A binder to this site on coenzyme PQQ synthesis protein D (PqqD), from an unclassified Thermococcus, faces mixed chemistry. Charged side chains that favor water sit among aromatic and aliphatic ones that favor burial, on helices and loops. Our binder is an antibody Fv, and every structure and binding effect here is computed, not measured.

Target sequence: MEWIYSKKPKVVEGIIAIEEEGKMKLFNPTTGKKHVLNTTGKYIFQLCDGEKTVEDIWKLVVRDFNCSNIKKVKEDVCRFLYLLAKRGYIEFKE

Starting design: VH: QVQLVQSGAEVKKPGSSVKVSCKASGYTFSVLNIHWVRQAPGQGLEWIGYIVDQVDLMEYNQKFKDKATITADESTNTAYMELSSLRSEDTAVYYCARLGIFSSYWGQGTLVTVSS VL: DIQMTQSPSTLSASVGDRVTITCSASSSSKLLHWYQQKPGKAPKLLIYTTSSLASGVPARFSGSGSGTEFTLTISSLQPDDFATYYCHQRGVSDWTFGQGTKVEVK

Computed backbone of the complex, before any changes:
């Protein structure tokens, strides 16, 4: 996991994202998979622009959300991004 | 509940400096995250900058990067903003705030008056 | 840098009126907040992320919009609602307030 922090997640081309009242529905037409993101997941997903590192992203989550445990946020963001990559919504650049 | 308590009003001469403090209390967050916002008399809100020292995040509005210096002391849960080379147009109320996505908490404001 | 322009700058209204305030961003905004400020007081968060009511905010307040155009609506103005309203873009590095809209007694 430590190697992942320098990587730059980017939303896969063709992913359909629909915003609904603080949530976001993702659809990958290539895989047929669907996913519903809560407010935090939506925030993280929208940061996946291929320019911000995973480290940049977890620090922004600490900044913008009520954080009681920096280490937990760091781990949770990485786990979430890895899940999105595994399901074909994002890819890690560089 | 969450409180941000700022230092008292200041009257300063042009060319001097001032340091405003903002002590956070009554909340369970482990991370000190403070923004500074000013409001000149009869004017709107201007964002100055923020600090989240625990994760080495800090940014300034370009307009204020040579005017303001924001620091934090995590051991006392206190943020500071120092304004240098004060001029009459720096007369304003200066707020500290915690600006989360779902909520905001603001200090009471500190009036800084710069006059001859 | 994102510029935020509110319209109108001043609005005269009576209790019971429907009040609409607009905010235009110079580029697309996803994290648009609305604040209320009364004289001598710090701002108070009303709406976060375009349309979500902050805790304790009355249901007569609503927000809408997308892209570069956003609206704050007060469905039936109450005496407590005479104040100045600010839109606020927050993002990774663009933290900009609109110039404010003063809602005053007609």
């Amino acid at each position: 996991m430590e190697w992942i922090y320098s990587k730059k997640p980017k939303v896969v081309e063709g992913i359909i994202a629909i915003e609904e009242e603080g949530k976001m529905k993702l659809f990958n037409p290539t895989t047929g998979k669907k996913h519903v993101l809560n407010t935090t997941g939506k925030y993280i997903f929208q940061l996946c622009d291929g320019e911000k590192t995973v480290e940049d992203i977890w620090k922004l989550v600490v900044r913008d959300f009520n954080c009681s445990n920096i280490k937990k946020v760091k781990e949770d963001v990485c786990r979430f991004l890895y899940l999105l990559a595994k399901r074909g919504y994002i890819e890690f650049k560089e | 509940q969450v409180q941000l308590v700022q230092s008292g009003a200041e009257v300063k001469k042009p060319g001097s400096s001032v340091k405003v403090s903002c002590k956070a209390s009554g909340y369970t967050f482990s991370v000190l995250n403070i923004h500074w916002v000013r409001q000149a008399p009869g004017q709107g809100l201007e964002w100055i900058g923020y600090i989240v020292d625990q994760v080495d995040l800090m940014e300034y509005n370009q307009k204020f990067k040579d005017k303001a210096t924001i620091t934090a002391d995590e051991s006392t849960n206190t943020a500071y903003m120092e304004l240098s080379s004060l001029r009459s147009e720096d007369t304003a109320v200066y707020y500290c705030a915690r600006l989360g996505i779902f909520s905001s908490y603001w200090g009471q404001g500190t009036l800084v008056t710069v006059s001859s | 840098d994102i510029q935020m322009t509110q319209s109108p700058s001043t609005l005269s209204a009576s209790v019971g009126d429907r009040v609409t305030i607009t905010c235009s961003a110079s580029s697309s905004s996803k994290l648009l907040h609305w604040y209320q400020q009364k004289p001598g007081k710090a701002p108070k968060l009303l709406i976060y992320t375009t349309s979500s009511l902050a805790s304790g905010v009355p249901a007569r307040f609503s927000g809408s919009g997308s892209g570069t155009e956003f609206t704050l609506t007060i469905s039936s103005l109450q005496p407590d609602d005479f104040a100045t309203y600010y839109c606020h873009q927050r993002g990774v590095s663009d933290w900009t307030f609109g110039q404010g809209t003063k809602v005053e007694v007609k």

Numbering is sequential along each chain. Binder residues carry VH or VL, and unprefixed residues belong to the target. Each step builds on, and is compared with, the best design so far.

## Step 1: VH 50 and 55

Here's my read on VH Y50S with VH V55I: probably a loss in affinity. In CDR-H2, serine gives up tyrosine's hydrogen bond and packing with R63. Isoleucine keeps valine's contacts with W58, K59, V62 and I70, and its backbone bonds to K59. Elsewhere, contacts form with N66 and Q46, while VH V31 leaves V62 and C67. I suspect the missing tyrosine, though neither substitution is isolated.

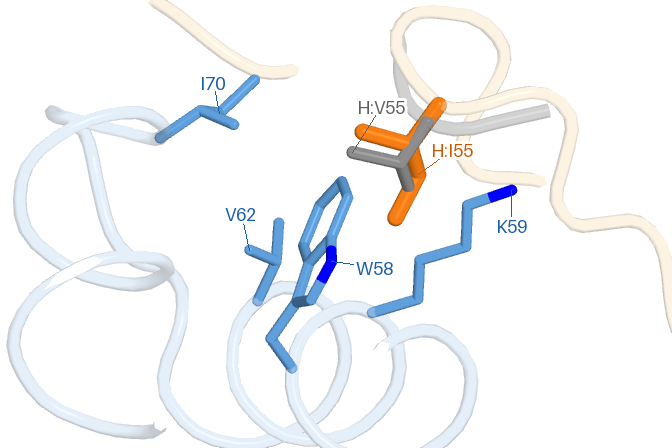
VH V55I by W58, K59, V62 and I70, with the old side chain gray, the new one orange and target residues blue. Throughout, dashed lines are the polar contacts of just the one model drawn; the text goes by what most predictions agree on, which may be fewer bonds.

## Step 2: VH 52 and 102

The complex bearing VH V52W and VH F102L is likely far looser. Valine packs against R63, and the CDR-H3 phenylalanine against T39 and F65. The variant cannot be placed reliably, so crowding by tryptophan and lost aromatic packing are only guesses.

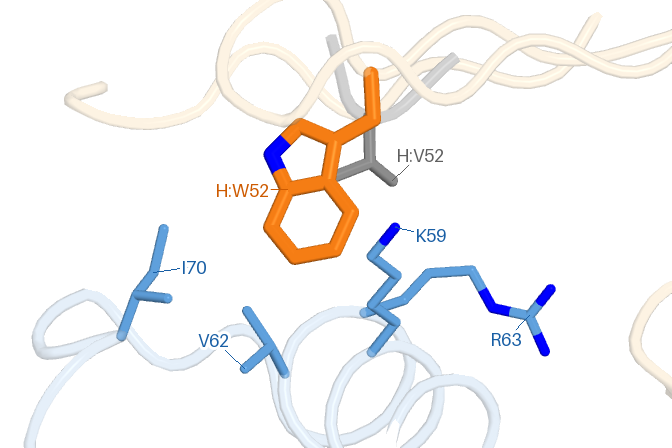
VH V52W near K59, V62, R63 and I70.

## Step 3: VH 33 and VL 31

Set against the best design so far, VH N33R with VL L31A shows inferior predicted binding. Asparagine bonds to the R63 backbone. Arginine reaches the backbones of V62, R63 and F65, bonds to N66 and packs against R63 and D64. Alanine, however, loses leucine's contact with Y43. That loss, or the cost of burying a charge, may outweigh the new bonds.

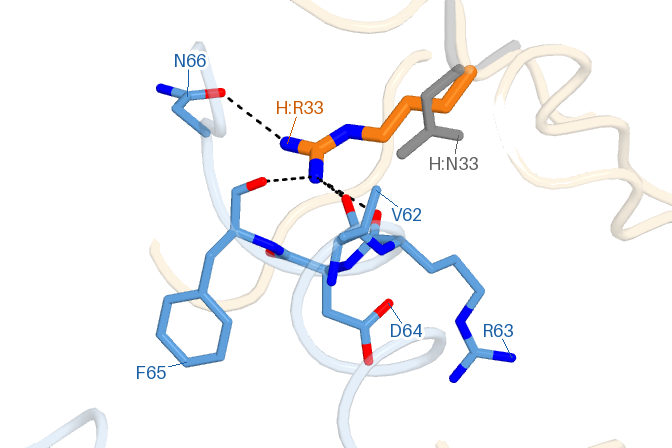
VH N33R with V62, R63, D64, F65 and N66.

## Step 4: VH 50

The predicted binding call for VH Y50H is a loss. Histidine still lies against R63, but tyrosine's hydrogen bond is gone. This lone substitution suggests that the longer, hydroxyl-tipped ring suits the arginine better.

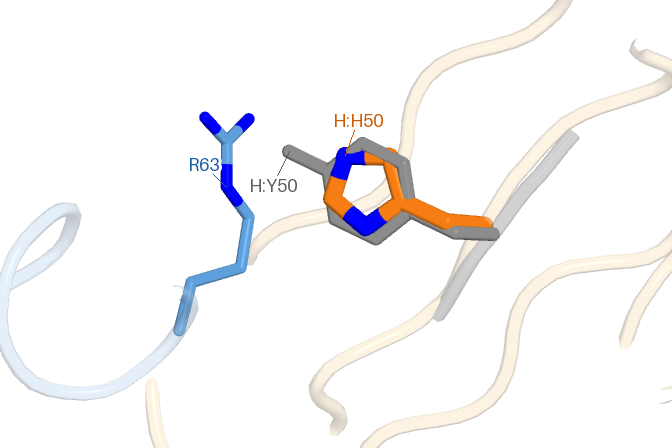
VH Y50H beside R63.

## Step 5: VH 100

My read on VH G100L is a probable gain in affinity. This CDR-H3 glycine only grazes D64, whereas leucine packs against D64, F65 and N66. It plausibly fills empty space and may also steady the loop. We carry it forward.

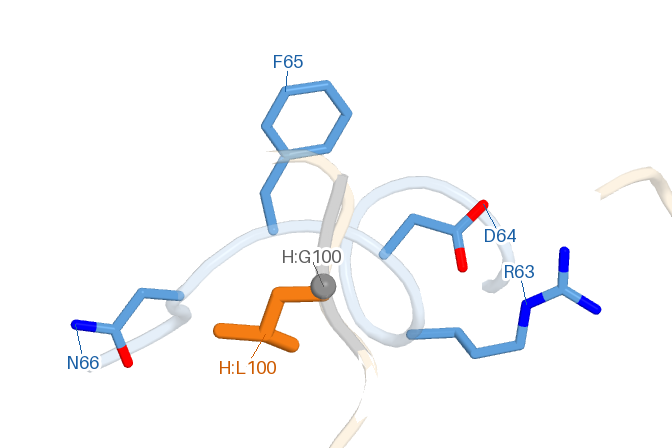
VH G100L with R63, D64, F65 and N66.

## Step 6: VH 30

With VH S30E, the complex is likely about as tight as before. The CDR-H1 serine, initially bonded to the C67 and S68 backbone, now only brushes that region. Glutamate bonds to C67 through its own backbone, but its charge finds no partner. Serine stays.

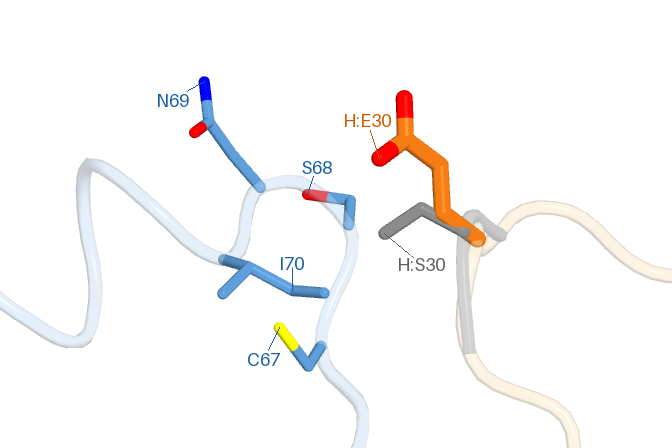
VH S30E near C67, S68, N69 and I70.

## Step 7: VH 57

The VH L57F variant's modeled binding is inferior. Phenylalanine adds L60 to leucine's contacts with K59 and R63, but VH I101 stops packing against D64. The larger ring may shift the fit at a neighbor's expense.

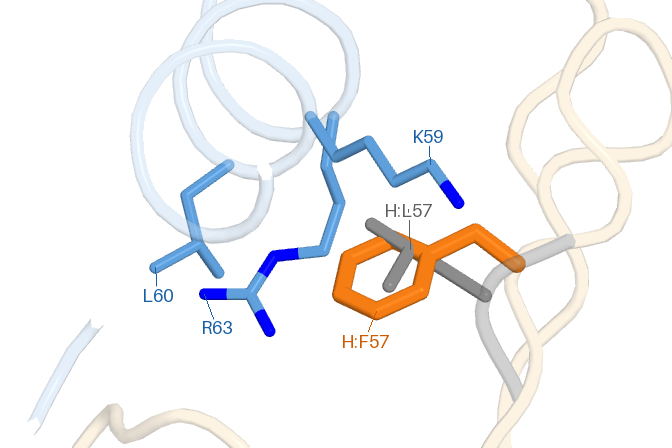
VH L57F against K59, L60 and R63.

## Step 8: VH 50 and VL 92

For VH Y50E with VL V92W, the predicted call is a large loss. The substitutions remove the tyrosine holding R63 and enlarge a CDR-L3 valine nestled against K52 and L60. No dependable arrangement emerges, so contacts cannot tell us which matters more.

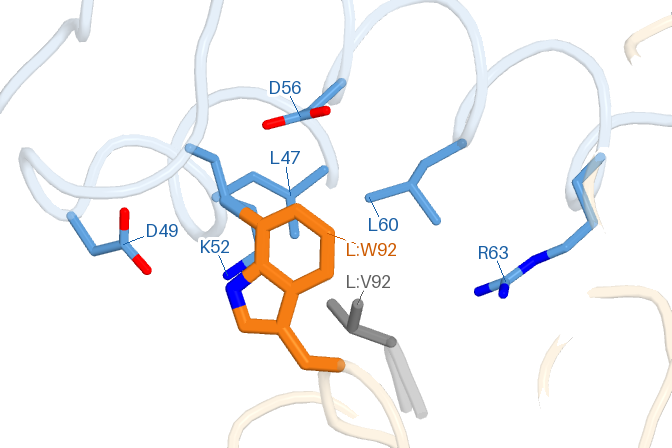
VL V92W near L47, K52, L60 and R63.

## Step 9: VL 92

VL V92I probably makes no real difference to affinity. Like valine, isoleucine packs against K52 and L60 and bonds to R63 through its backbone. The extra carbon finds no new partner, and valine stays.

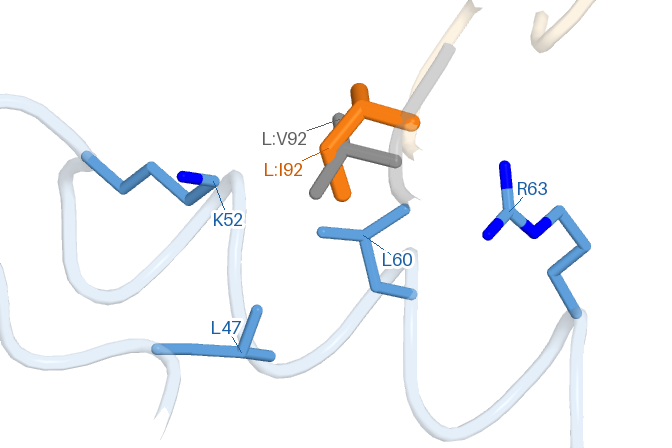
VL V92I with L47, K52, L60 and R63.

## Step 10: VH 30 and 55

The complex bearing VH S30V and VH V55I is likely no different in strength. Valine turns serine's glancing contact into packing with S68 and I70, while isoleucine meets the same four residues as its predecessor. Neither is kept, but the result adds to my suspicion of VH Y50S in step 1.

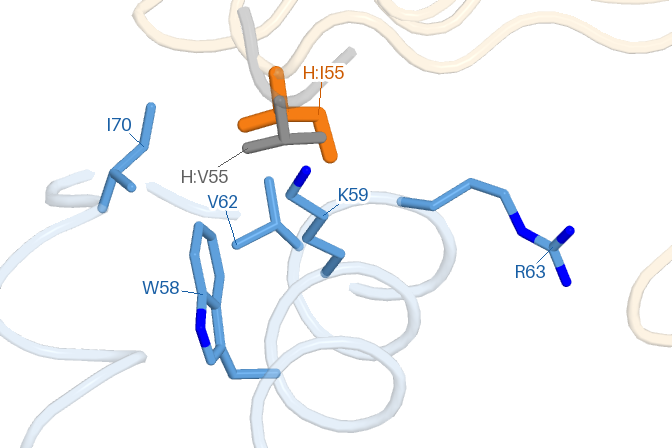
VH V55I with W58, K59, V62, R63 and I70.

## Step 11: VH 30 and VL 92

Pairing VH S30M with VL V92I gives predicted binding indistinguishable from the best design so far. Methionine makes only fleeting contact with C67, much like serine. Isoleucine now reaches L47 as well as K52 and L60, without evident benefit.

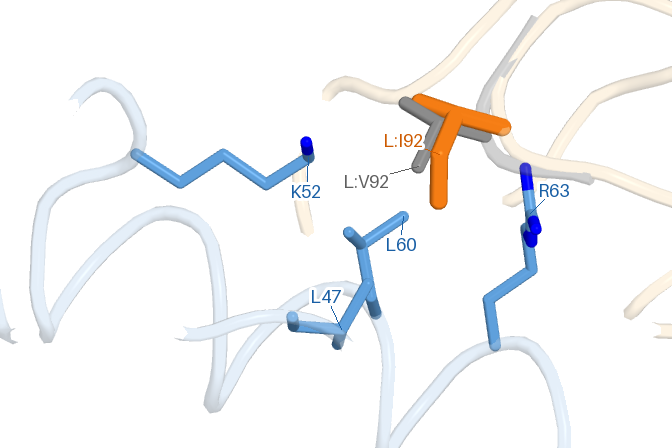
VL V92I among L47, K52, L60 and R63.

## Step 12: VH 29 and VL 31

The predicted call for VH F29G with VL L31Y is a gain. In CDR-L1, tyrosine preserves leucine's packing on Y43 and adds a hydrogen bond to Q46. Neither phenylalanine nor glycine makes much target contact, but VH S30 now bonds to N66, and VH V31 to C67, backbone to backbone. Glycine may let CDR-H1 settle differently. The effects cannot be separated, and both substitutions go forward.

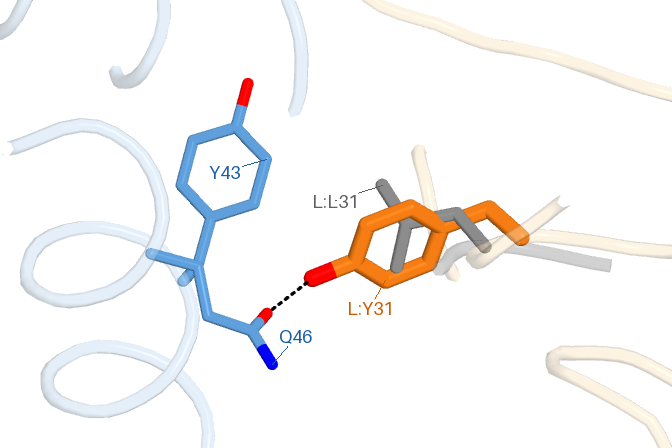
VL L31Y beside Y43 and Q46.

## Step 13: VH 50 and VL 30

I read VH Y50E with VL K30A as a probable large loss in affinity. Glutamate replaces tyrosine's packing and hydrogen bond with a salt bridge to R63. Alanine drops lysine's faint contact with Q46, and VH L57 leaves K59. Although the pair clouds attribution, charge pairing seems a poor replacement for the ring, perhaps because glutamate is costly to pull out of water.

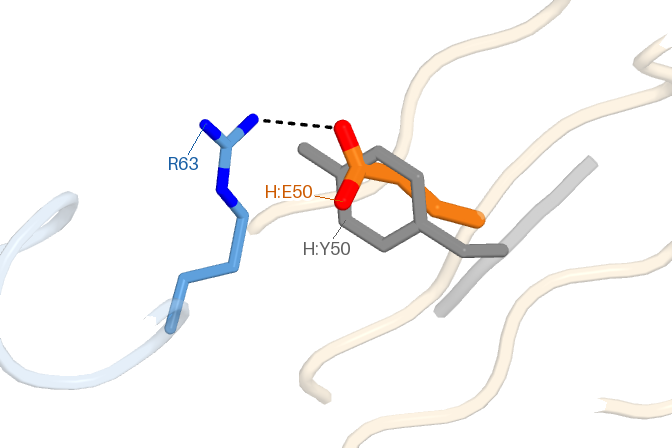
VH Y50E facing R63.

## Step 14: VL 90 and 95

With VL R90H and VL W95F, the complex is likely tighter. The CDR-L3 arginine forms a salt bridge with D64 but sits close to the like-charged R63. Histidine, probably neutral, bonds to and packs against D64. Phenylalanine maintains tryptophan's contact with R63, while VL V92 loses L60. Relief of repulsion is plausible, though either substitution could be responsible. Both are kept.

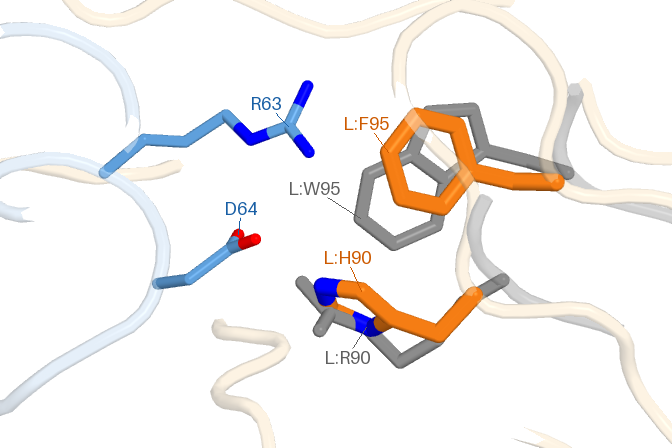
VL R90H and VL W95F around R63 and D64.

## Step 15: VH 57

The VH L57N variant is essentially indistinguishable in modeled binding. Asparagine only skims R63, surrendering leucine's packing there and on K59. Alongside step 7, this suggests that avoiding bulk matters more here than making contact. Leucine remains.

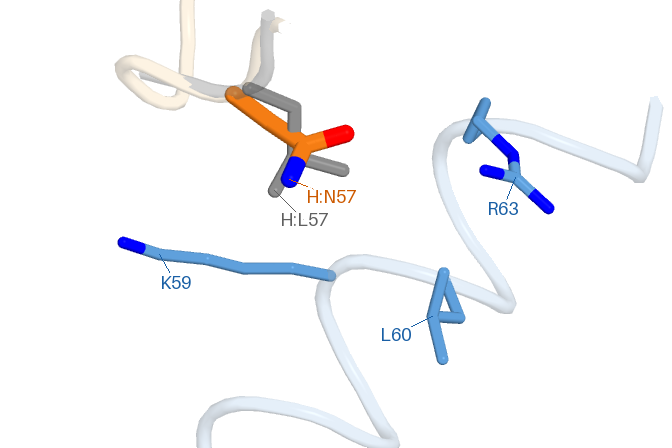
VH L57N near K59, L60 and R63.

## Step 16: VH 31 and VL 90

The predicted call for VH V31P with VL H90Y is no change. Proline keeps V62 and I70 but, lacking a backbone NH, loses valine's bond to C67, along with the packing there. VH S30 picks up that backbone and VH Q54 meets I70, perhaps compensating. Tyrosine engages D64 as histidine does. Neither is adopted.

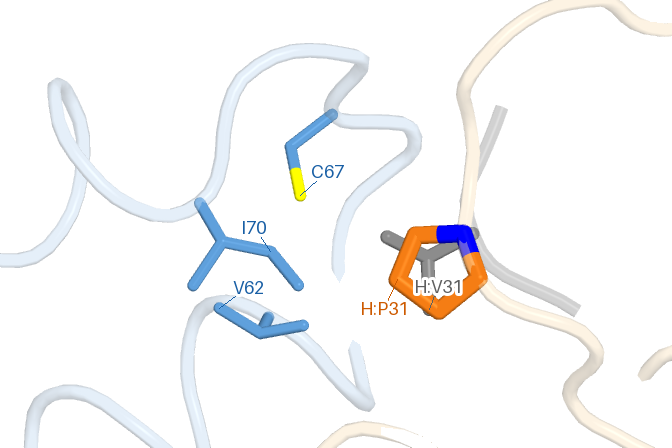
VH V31P with V62, C67 and I70.

## Step 17: VH 100

VH L100I probably leaves affinity about where it is. Isoleucine keeps leucine's packing on D64 but not on F65 or N66, and VH S30 loses its bond to N66. The contacts do not explain why this costs so little, though filling the space beside D64 may be enough. Leucine stays.

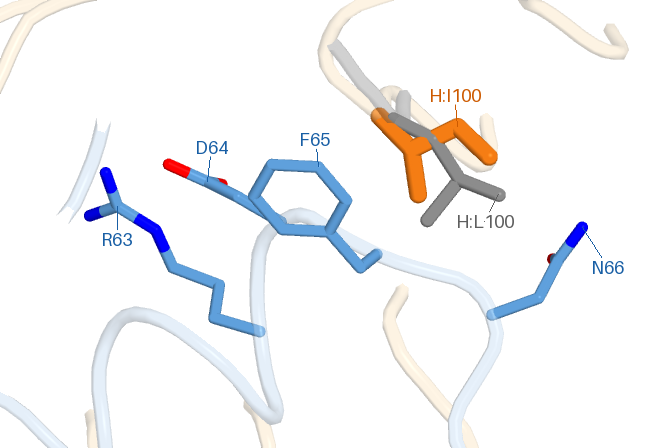
VH L100I near R63, D64, F65 and N66.

## What the target wants

The best design overall comes from step 14 and carries VH F29G, VH G100L, VL L31Y, VL R90H and VL W95F. It is predicted to bind far better than the start, with a confidently modeled interface.

Final design: VH: QVQLVQSGAEVKKPGSSVKVSCKASGYTGSVLNIHWVRQAPGQGLEWIGYIVDQVDLMEYNQKFKDKATITADESTNTAYMELSSLRSEDTAVYYCARLLIFSSYWGQGTLVTVSS VL: DIQMTQSPSTLSASVGDRVTITCSASSSSKYLHWYQQKPGKAPKLLIYTTSSLASGVPARFSGSGSGTEFTLTISSLQPDDFATYYCHQHGVSDFTFGQGTKVEVK

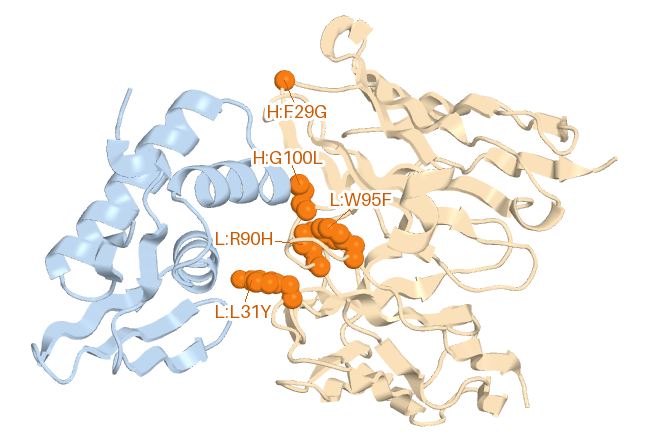
The final complex, with the target pale blue, the binder pale orange and side chains that differ from the start as orange spheres.

The predictions favor surrounding R63. VH Y50 supplies a ring and a hydrogen bond, VH V52 and VL F95 pack alongside, and VH N33 and the backbones of VL G91 and VL V92 add further bonds. At D64, they favor an aliphatic side chain at VH 100, next to VH I101, and a neutral hydrogen-bonding ring at VL 90, though that was only tested in pairs.

Farther out, modest hydrophobic side chains at VH 31 and VH 55 cover V62 and I70, and VH F102 meets F65. Tyrosine at VL 31 serves both Y43 and Q46, and is favored together with glycine at VH 29. VH 30 tolerates varied chemistry.

The predictions argue against replacing VH Y50, even with a salt-bridge partner, and against a bulky ring at VH 57. More tentatively, they disfavor tryptophan at VH 52 or VL 92, and arginine close to R63.